The target was an HU family DNA-binding protein from Bacteroidales.

Target sequence: MQVVIMPLRETTMKHKDLVAVLSEKTGMKAQQIESMIDDTVATMAKVLEGNDTIMISGFGSFDLRKKDGRISYNPTTKQRIMTAPKLVCGFKPSDILKDSIQKDYNE

Starting binder sequence: SNAEVLAFIIYVGALLFFLKVAKRMDEEDKEETKEAIRLQLRYLKQYAKKQGDEDFEEVYELVKEYADEVIEELD

Folding the sequences together gives this model.
């Protein structure tokens, strides 16, 4: 399936500026950084097919979770409504970041 | 270092992935995705601060501007 467009990516100065700053800081070519971004998009798409996780060291991890179906009550129709299960993206921050934020809160 | 920059590169990829998949979601799920991005940005800001290098705070601000555009595209 042809993916569409990513108009934000191709037309926005912010994307190119961001890639340029990252290139300058790492010494990597902008083309290499764009390739790494594309690889991340592809890897997240693969996670939909399996139970894999994308981890960013020191920051956190992404996975895809099944959001359970729900039964709720519609008082107008007096019927229970079942919401179908669906896949959503979950994020878990690293323990170090959670502890850092909790420390700030407790002070 | 390269590990810290890699985190920002990976997160930009994640934002593009969220844009791609969330455009097809209903409004409730789009709102959940926008809120998840906002929460992620709060942690990314803290991640940038923990590096102790002001250049990473500059990178964070650029990523936040990029994320705000992704959120607008989901409206």
């Amino acid at each position: 399936m042809q993916v569409v467009i990513m108009p934000l990516r191709e037309t926005t100065m912010k994307h190119k500026d961001l890639v340029a700053v990252l290139s300058e800081k790492t010494g990597m070519k902008a083309q290499q950084i764009e390739s790494m971004i594309d690889d991340t998009v592809a890897t997240m798409a693969k996670v939909l097919e399996g139970n894999d996780t994308i981890m960013i060291s020191g920051f956190g991890s992404f996975d895809l979770r099944k959001k359970d179906g729900r039964i709720s009550y519609n008082p107008t129709t007096k019927q229970r409504i079942m919401t179908a299960p669906k896949l959503v993206c979950g994020f878990k921050p690293s323990d170090i970041l959670k502890d850092s934020i909790q420390k700030d809160y407790n002070e | 270092s390269n590990a810290e920059v890699l985190a920002f590169i990976i997160y930009v990829g994640a934002l593009l992935f969220f844009l791609k998949v969330a455009k097809r979601m209903d409004e409730e799920d789009k709102e959940e995705t926008k809120e998840a991005i906002r929460l992620q940005l709060r942690y990314l800001k803290q991640y940038a601060k923990k590096q102790g290098d002001e250049d990473f705070e500059e990178v964070y601000e650029l990523v936040k501007e990029y994320a705000d555009e992704v959120i607008e595209e989901l409206d």

All structures and binding effects described here, however plausible, were computed and not measured.

The first mutant changed leucine 16 to tyrosine in the binder's first helix, where the leucine lay against target Arg9. It ranked far worse than its parent, the starting design. No reliable binding arrangement emerged, so the cause was uncertain, although the larger ring may have lacked room.

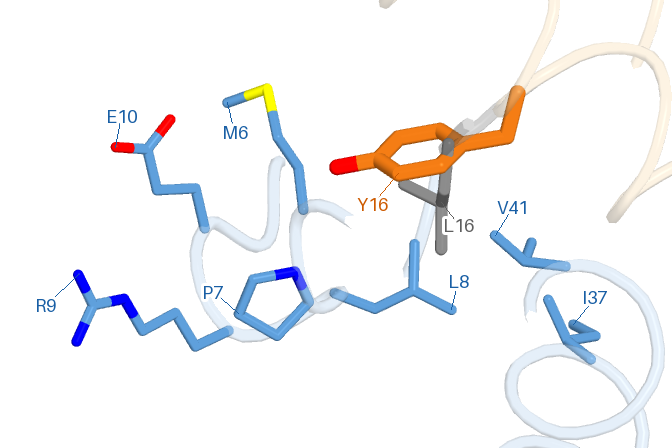
Leucine 16 to tyrosine near target Leu8 and Arg9, with the old side chain gray, the new one orange and target residues blue. Only one of the repeated predictions is pictured each time, with dashes for its possible hydrogen bonds; the text counts only contacts that most of the models share.

Phenylalanine 17 to tyrosine altered the neighboring ring, which rested on Met44, Ala45 and Leu48 of a target helix. The mutation was predicted to be damaging. Tyrosine kept those partners, reached target Val41 and hydrogen-bonded to Glu49, but binder Tyr11 and Tyr47 lost contacts. The new bond possibly failed to repay the cost of placing a hydroxyl in nonpolar surroundings.

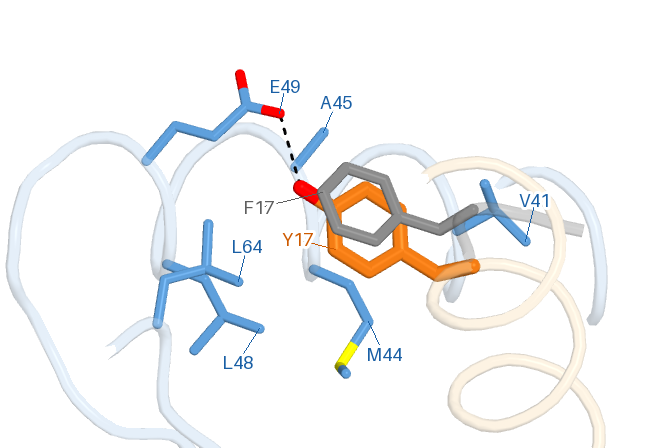
Phenylalanine 17 to tyrosine, with target Met44, Ala45, Leu48 and Glu49.

Lysine 20 to glutamate, arginine 42 to alanine and glutamate 54 to lysine were made together, one in each helix. Lys20 had touched target Val3, while the other two had no lasting partner. This mutant came out ahead in the prediction and became the parent. The binder shifted, with Ala42 meeting target Ile101 and binder Phe18 reaching Phe91, though Glu20 and Lys54 made no persistent contact. No single mutation could be credited.

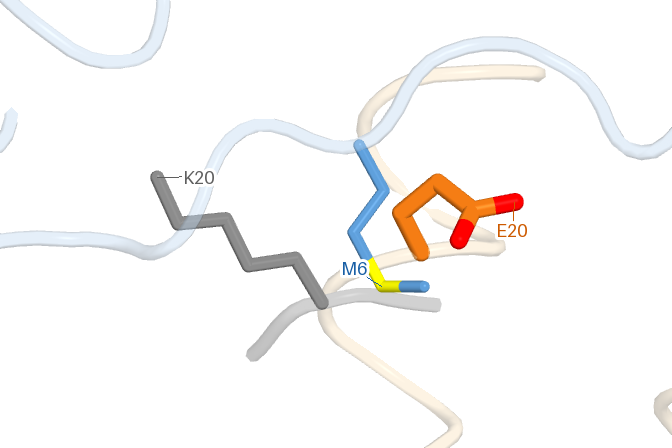
Lysine 20 to glutamate near target Met6, with the old binder superimposed on the new pose.

Tyrosine 43 to phenylalanine, in the second helix, removed a hydroxyl from a residue that hydrogen-bonded to the backbone of target Gly58 and touched Phe59, Leu97 and Ser100. The ranking was essentially unchanged, and the parent was retained. Phenylalanine lost the bond but stayed against Phe59 and Leu97, suggesting that the ring mattered more than its hydroxyl.

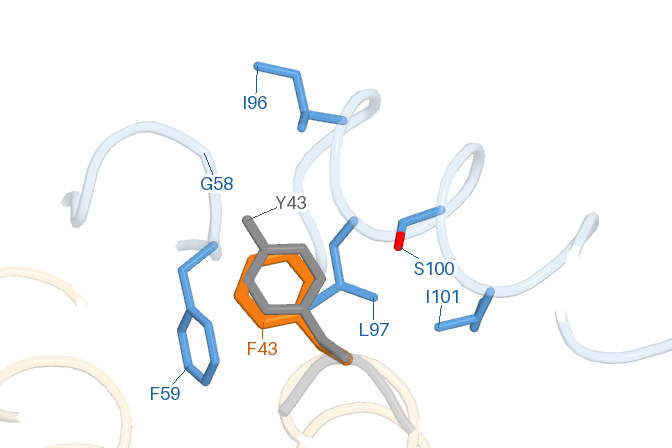
Tyrosine 43 to phenylalanine among target Gly58, Phe59, Leu97 and Ser100.

Phenylalanine 18 to tyrosine added a hydroxyl to a first-helix ring lying on the target's strand residues Phe62, Cys89 and Phe91. The mutant was superior by the score and was carried forward. The ring kept the same partners, while binder Asp29 gained a salt bridge to target Lys86 and binder Val5 reached Thr26. No hydrogen bond from the hydroxyl appeared, so the local contacts left the gain unexplained.

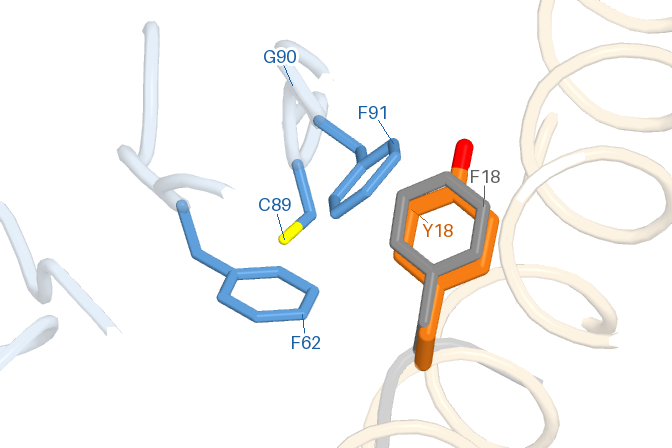
Phenylalanine 18 to tyrosine beside target Phe62, Cys89 and Phe91.

Tyrosine 43 to lysine replaced the ring that, in this parent, sat against target Gly58, Phe59 and Leu97. The change was computed to be highly unfavorable. Lysine reached Phe59 and Leu97 and hydrogen-bonded to the Gly58 backbone, but binder Tyr18 lost target Phe91. A flexible, charged chain was probably a poor substitute for an aromatic face on this hydrophobic patch.

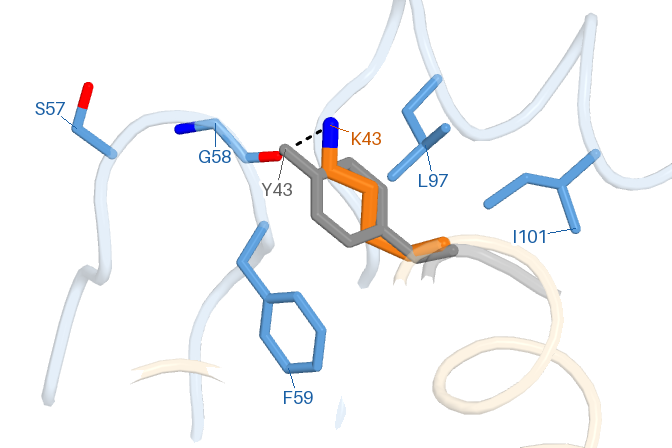
Tyrosine 43 to lysine, with target Gly58, Phe59 and Leu97.

Glutamate 28 to lysine reversed a second-helix charge that formed salt bridges with target Lys67 and Lys86. The mutant ranked worse. Lys28 found no stable partner, and binder Asp26 and Asp29 also lost their bridges to Lys86, consistent with repulsion from this basic stretch of the target.

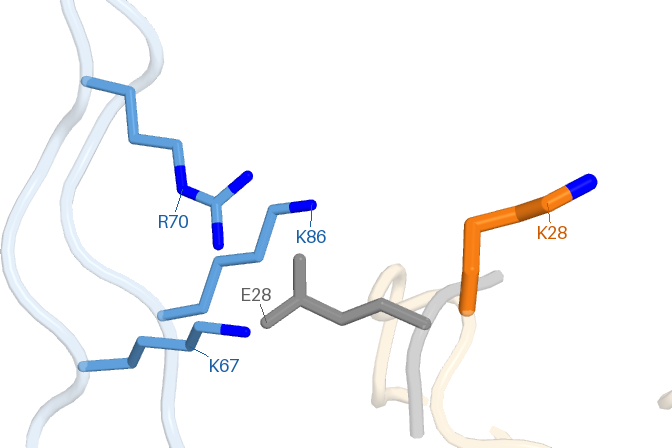
Glutamate 28 to lysine near target Lys67, Arg70 and Lys86.

Valine 63 to leucine lengthened a third-helix side chain that only grazed target Met13 and Leu18. It was predicted to be tolerated, without advantage, and was not kept. Leucine made fuller contact with both, so closer packing here was apparently not enough to improve the design.

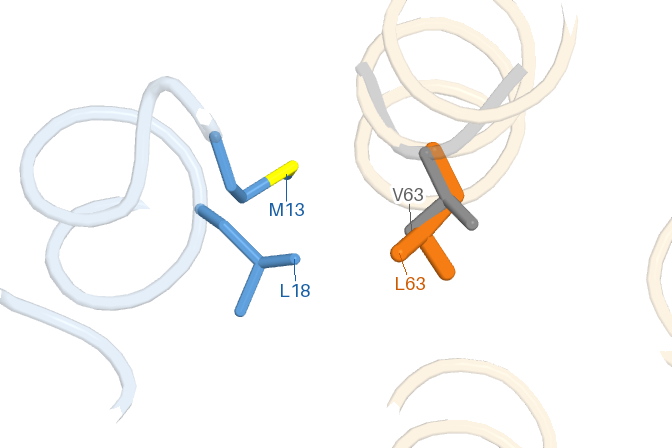
Valine 63 to leucine beside target Met13 and Leu18.

Tyrosine 43 to phenylalanine was tried again, now in the parent carrying Tyr18, where Tyr43 contacted target Gly58, Phe59 and Leu97. The mutant came out level in the prediction, and tyrosine stayed. Phenylalanine preserved those contacts. Set against the lysine mutant, this again pointed to the ring as the useful feature.

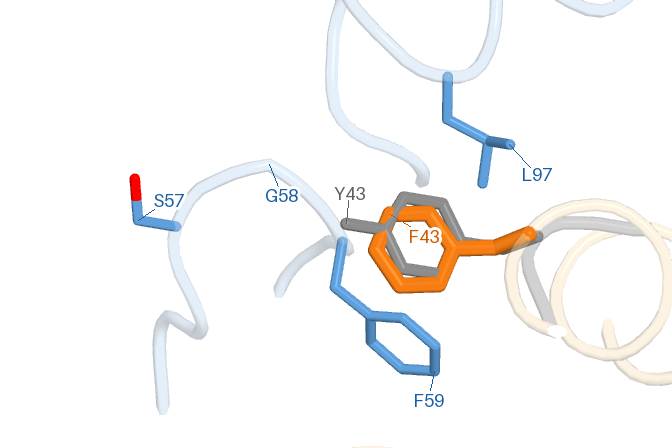
Tyrosine 43 to phenylalanine, with target Gly58, Phe59 and Leu97.

Valine 59 to methionine concerned a third-helix residue nestled against Leu18, Val21 and Leu22 of a target helix. The mutant ranked about equally with the parent and did not replace it. Methionine engaged the same residues, suggesting that this nonpolar surface accepted either shape.

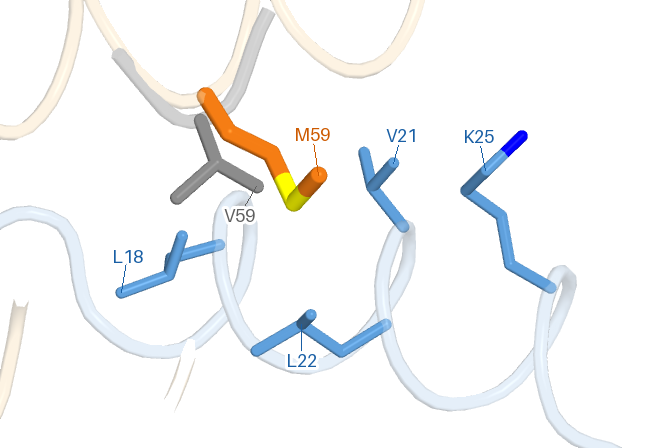
Valine 59 to methionine against target Leu18, Val21 and Leu22.

Phenylalanine 17 to leucine removed the ring that now lay among target Ile5, Val41, Met44, Ala45 and Leu48. This mutant was inferior by the score. Leucine retained all these neighbors but presumably filled the space less completely. Together with the tyrosine result, this suggested a preference for a large, wholly nonpolar side chain.

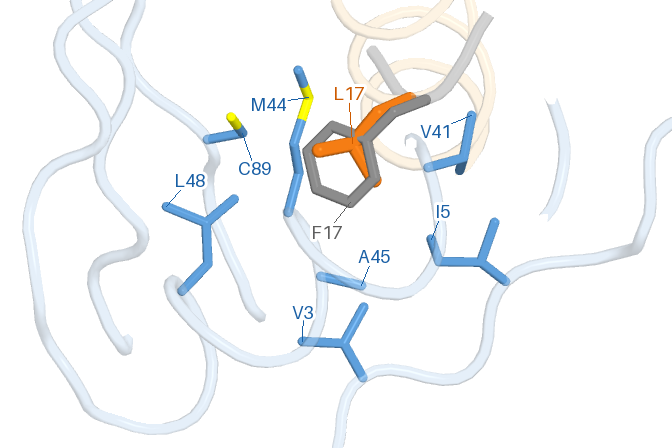
Phenylalanine 17 to leucine among target Ile5, Val41, Met44, Ala45 and Leu48.

Aspartate 55 to asparagine neutralized a third-helix residue that touched target Val21 and formed a salt bridge with Lys25. The prediction put the mutant far behind. Asparagine still touched both residues, but the bridge was gone. Because the two side chains are nearly the same size, the missing charge was the likely cause.

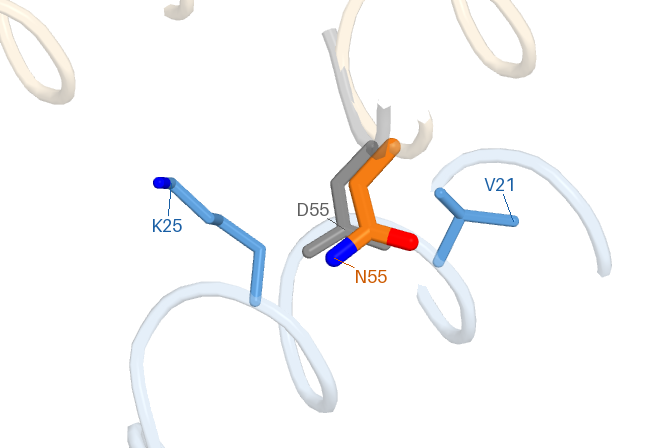
Aspartate 55 to asparagine beside target Val21 and Lys25.

Methionine 25 to phenylalanine, phenylalanine 56 to isoleucine and valine 63 to phenylalanine were introduced at once. Met25, in a binder loop, had rested on target Val88 and Cys89; in the third helix, Phe56 had met target Lys25 and Val63 had brushed Met13 and Leu18. The combination was predicted to be severely damaging. The binder could not be placed with confidence. Added bulk may have disturbed the fit, but the mutations' effects could not be separated.

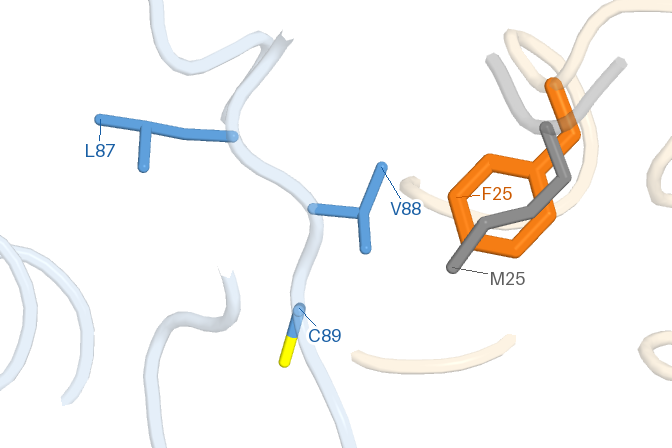
Methionine 25 to phenylalanine near target Val88 and Cys89.

Tyrosine 11 to glutamate exchanged a first-helix ring that covered the target's strand residues Ile56 and Phe59. The mutation was computed to be unfavorable. Glutamate kept only Phe59, and binder Ile10 also lost Ile56. A shorter, charged side chain probably left this hydrophobic surface poorly covered.

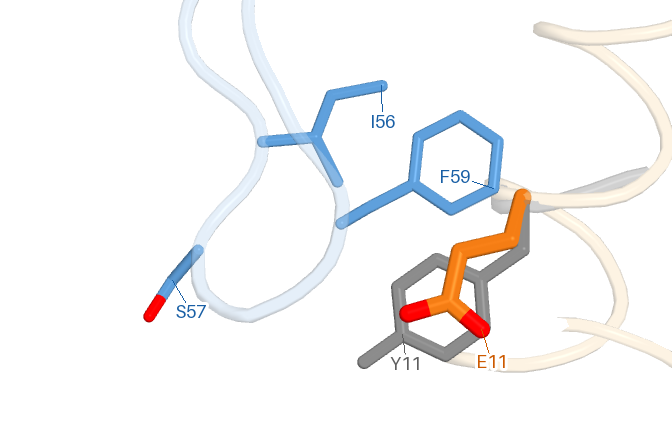
Tyrosine 11 to glutamate, with target Ile56 and Phe59.

Glutamate 20 to histidine affected a first-helix residue in slight contact with target Ile5, Met6 and Thr11. The mutant ranked below the parent. Histidine settled against Met6, and the contacts offered no clear explanation for the decline.

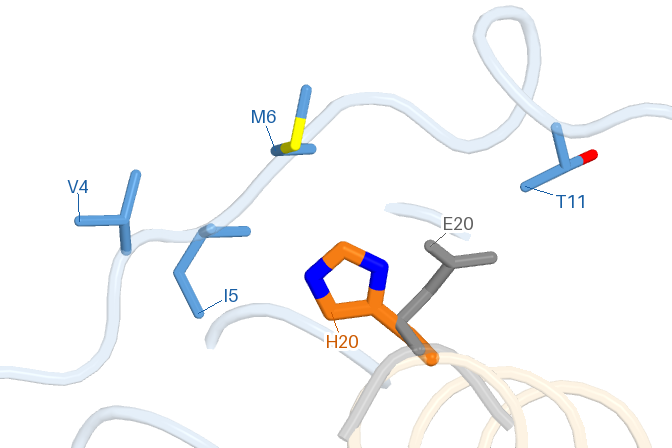
Glutamate 20 to histidine near target Ile5, Met6 and Thr11.

Glutamate 69 to lysine reversed a charge late in the third helix, where the glutamate skimmed target Thr12. It came out behind in the prediction. Lysine only brushed target Met13, and binder Tyr66 lost its contact with that residue. Repulsion from target Lys14, which Glu69 had paired with in the starting design, may have contributed.

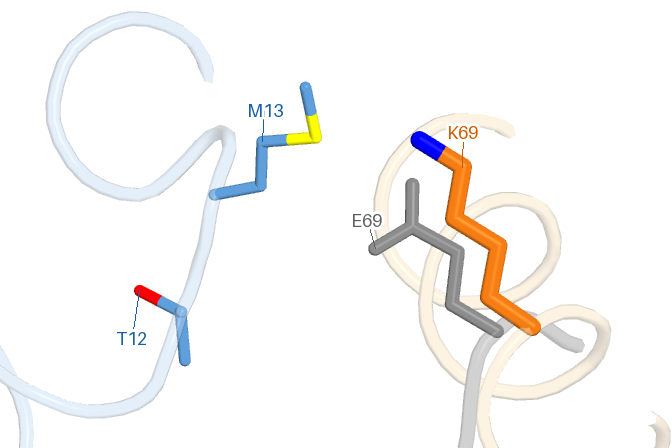
Glutamate 69 to lysine near target Thr12 and Met13.

Aspartate 53 to lysine, in the loop before the third helix, replaced another salt-bridge partner of target Lys25. By the score, the mutant was greatly inferior. Lys53 made no sustained contact, and binder Asp55 and Phe56 both lost their hold on Lys25. The positive charge seemed to disrupt the whole cluster around that lysine.

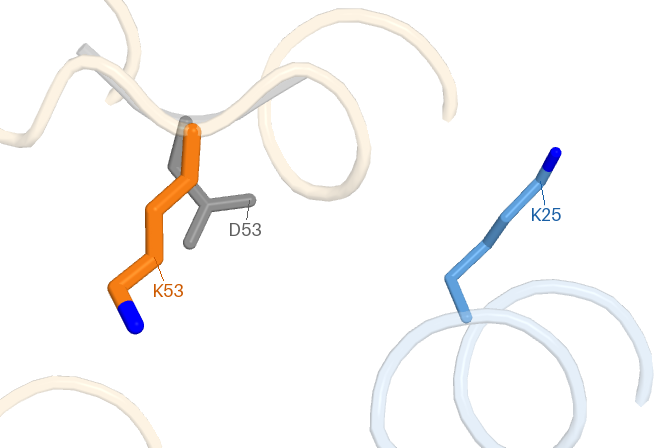
Aspartate 53 to lysine beside target Lys25.

Valine 21 to glutamine placed a longer, polar side chain at a first-helix position that touched target Cys89. The mutation was predicted to be advantageous and was adopted. Glutamine kept Cys89, lay against target Val4 and hydrogen-bonded to its backbone, while binder Glu20 and Arg24 gained contacts with Met6 and Val4, respectively. The amide, offering a bond that valine's side chain cannot make, probably helped anchor the target's amino-terminal segment.

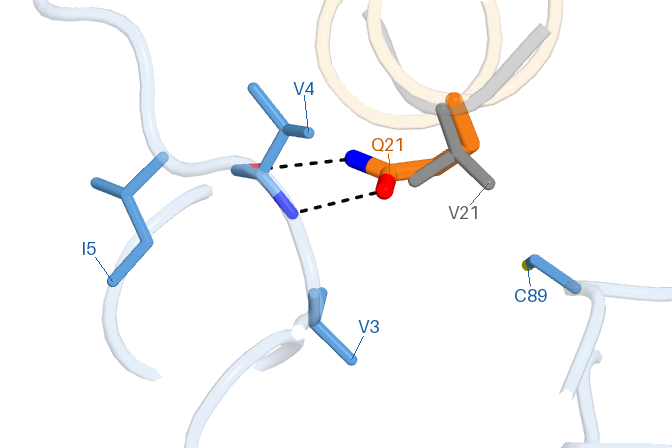
Valine 21 to glutamine, with target Val4 and Cys89.

This mutant was the best design overall and ranked far better than the start, with a confidently predicted interface. It carried phenylalanine 18 to tyrosine, lysine 20 to glutamate, valine 21 to glutamine, arginine 42 to alanine and glutamate 54 to lysine.

Final binder sequence: SNAEVLAFIIYVGALLFYLEQAKRMDEEDKEETKEAIRLQLAYLKQYAKKQGDKDFEEVYELVKEYADEVIEELD

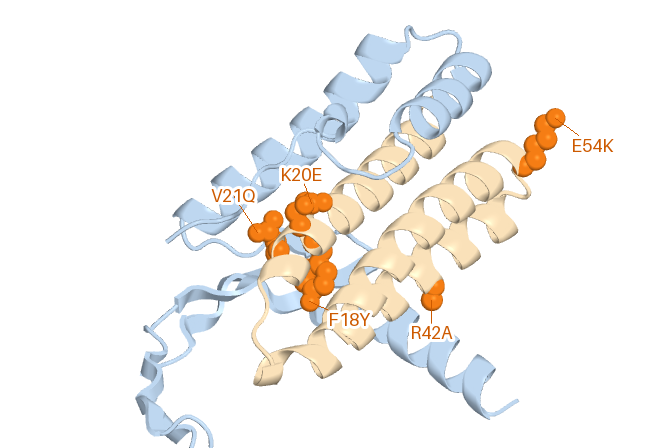
The whole final complex, with the target pale blue, the binder pale orange and side chains differing from the start as orange spheres.

Taken together, the predictions favored aromatic side chains on the target's hydrophobic surfaces: binder Phe17 against Met44, Ala45 and Leu48, Tyr18 against Phe62, Cys89 and Phe91, Tyr11 against Ile56 and Phe59, and either tyrosine or phenylalanine at position 43 against Phe59 and Leu97. They also favored Gln21, which reached the backbone of target Val4. Binder positions 59 and 63, near target Leu18, accepted methionine and leucine, respectively, without benefit.

Around these contacts, the predictions favored acidic binder residues: Asp53 and Asp55 at target Lys25, Glu28 facing the basic patch of Lys67, Arg70 and Lys86, and, for less evident reasons, Glu20 and Glu69. They argued against reversing the charges at binder positions 28, 53 and 69, neutralizing Asp55, replacing the rings at 11 and 43 with charged chains, enlarging Leu16 to tyrosine, or making Phe17 smaller or more polar.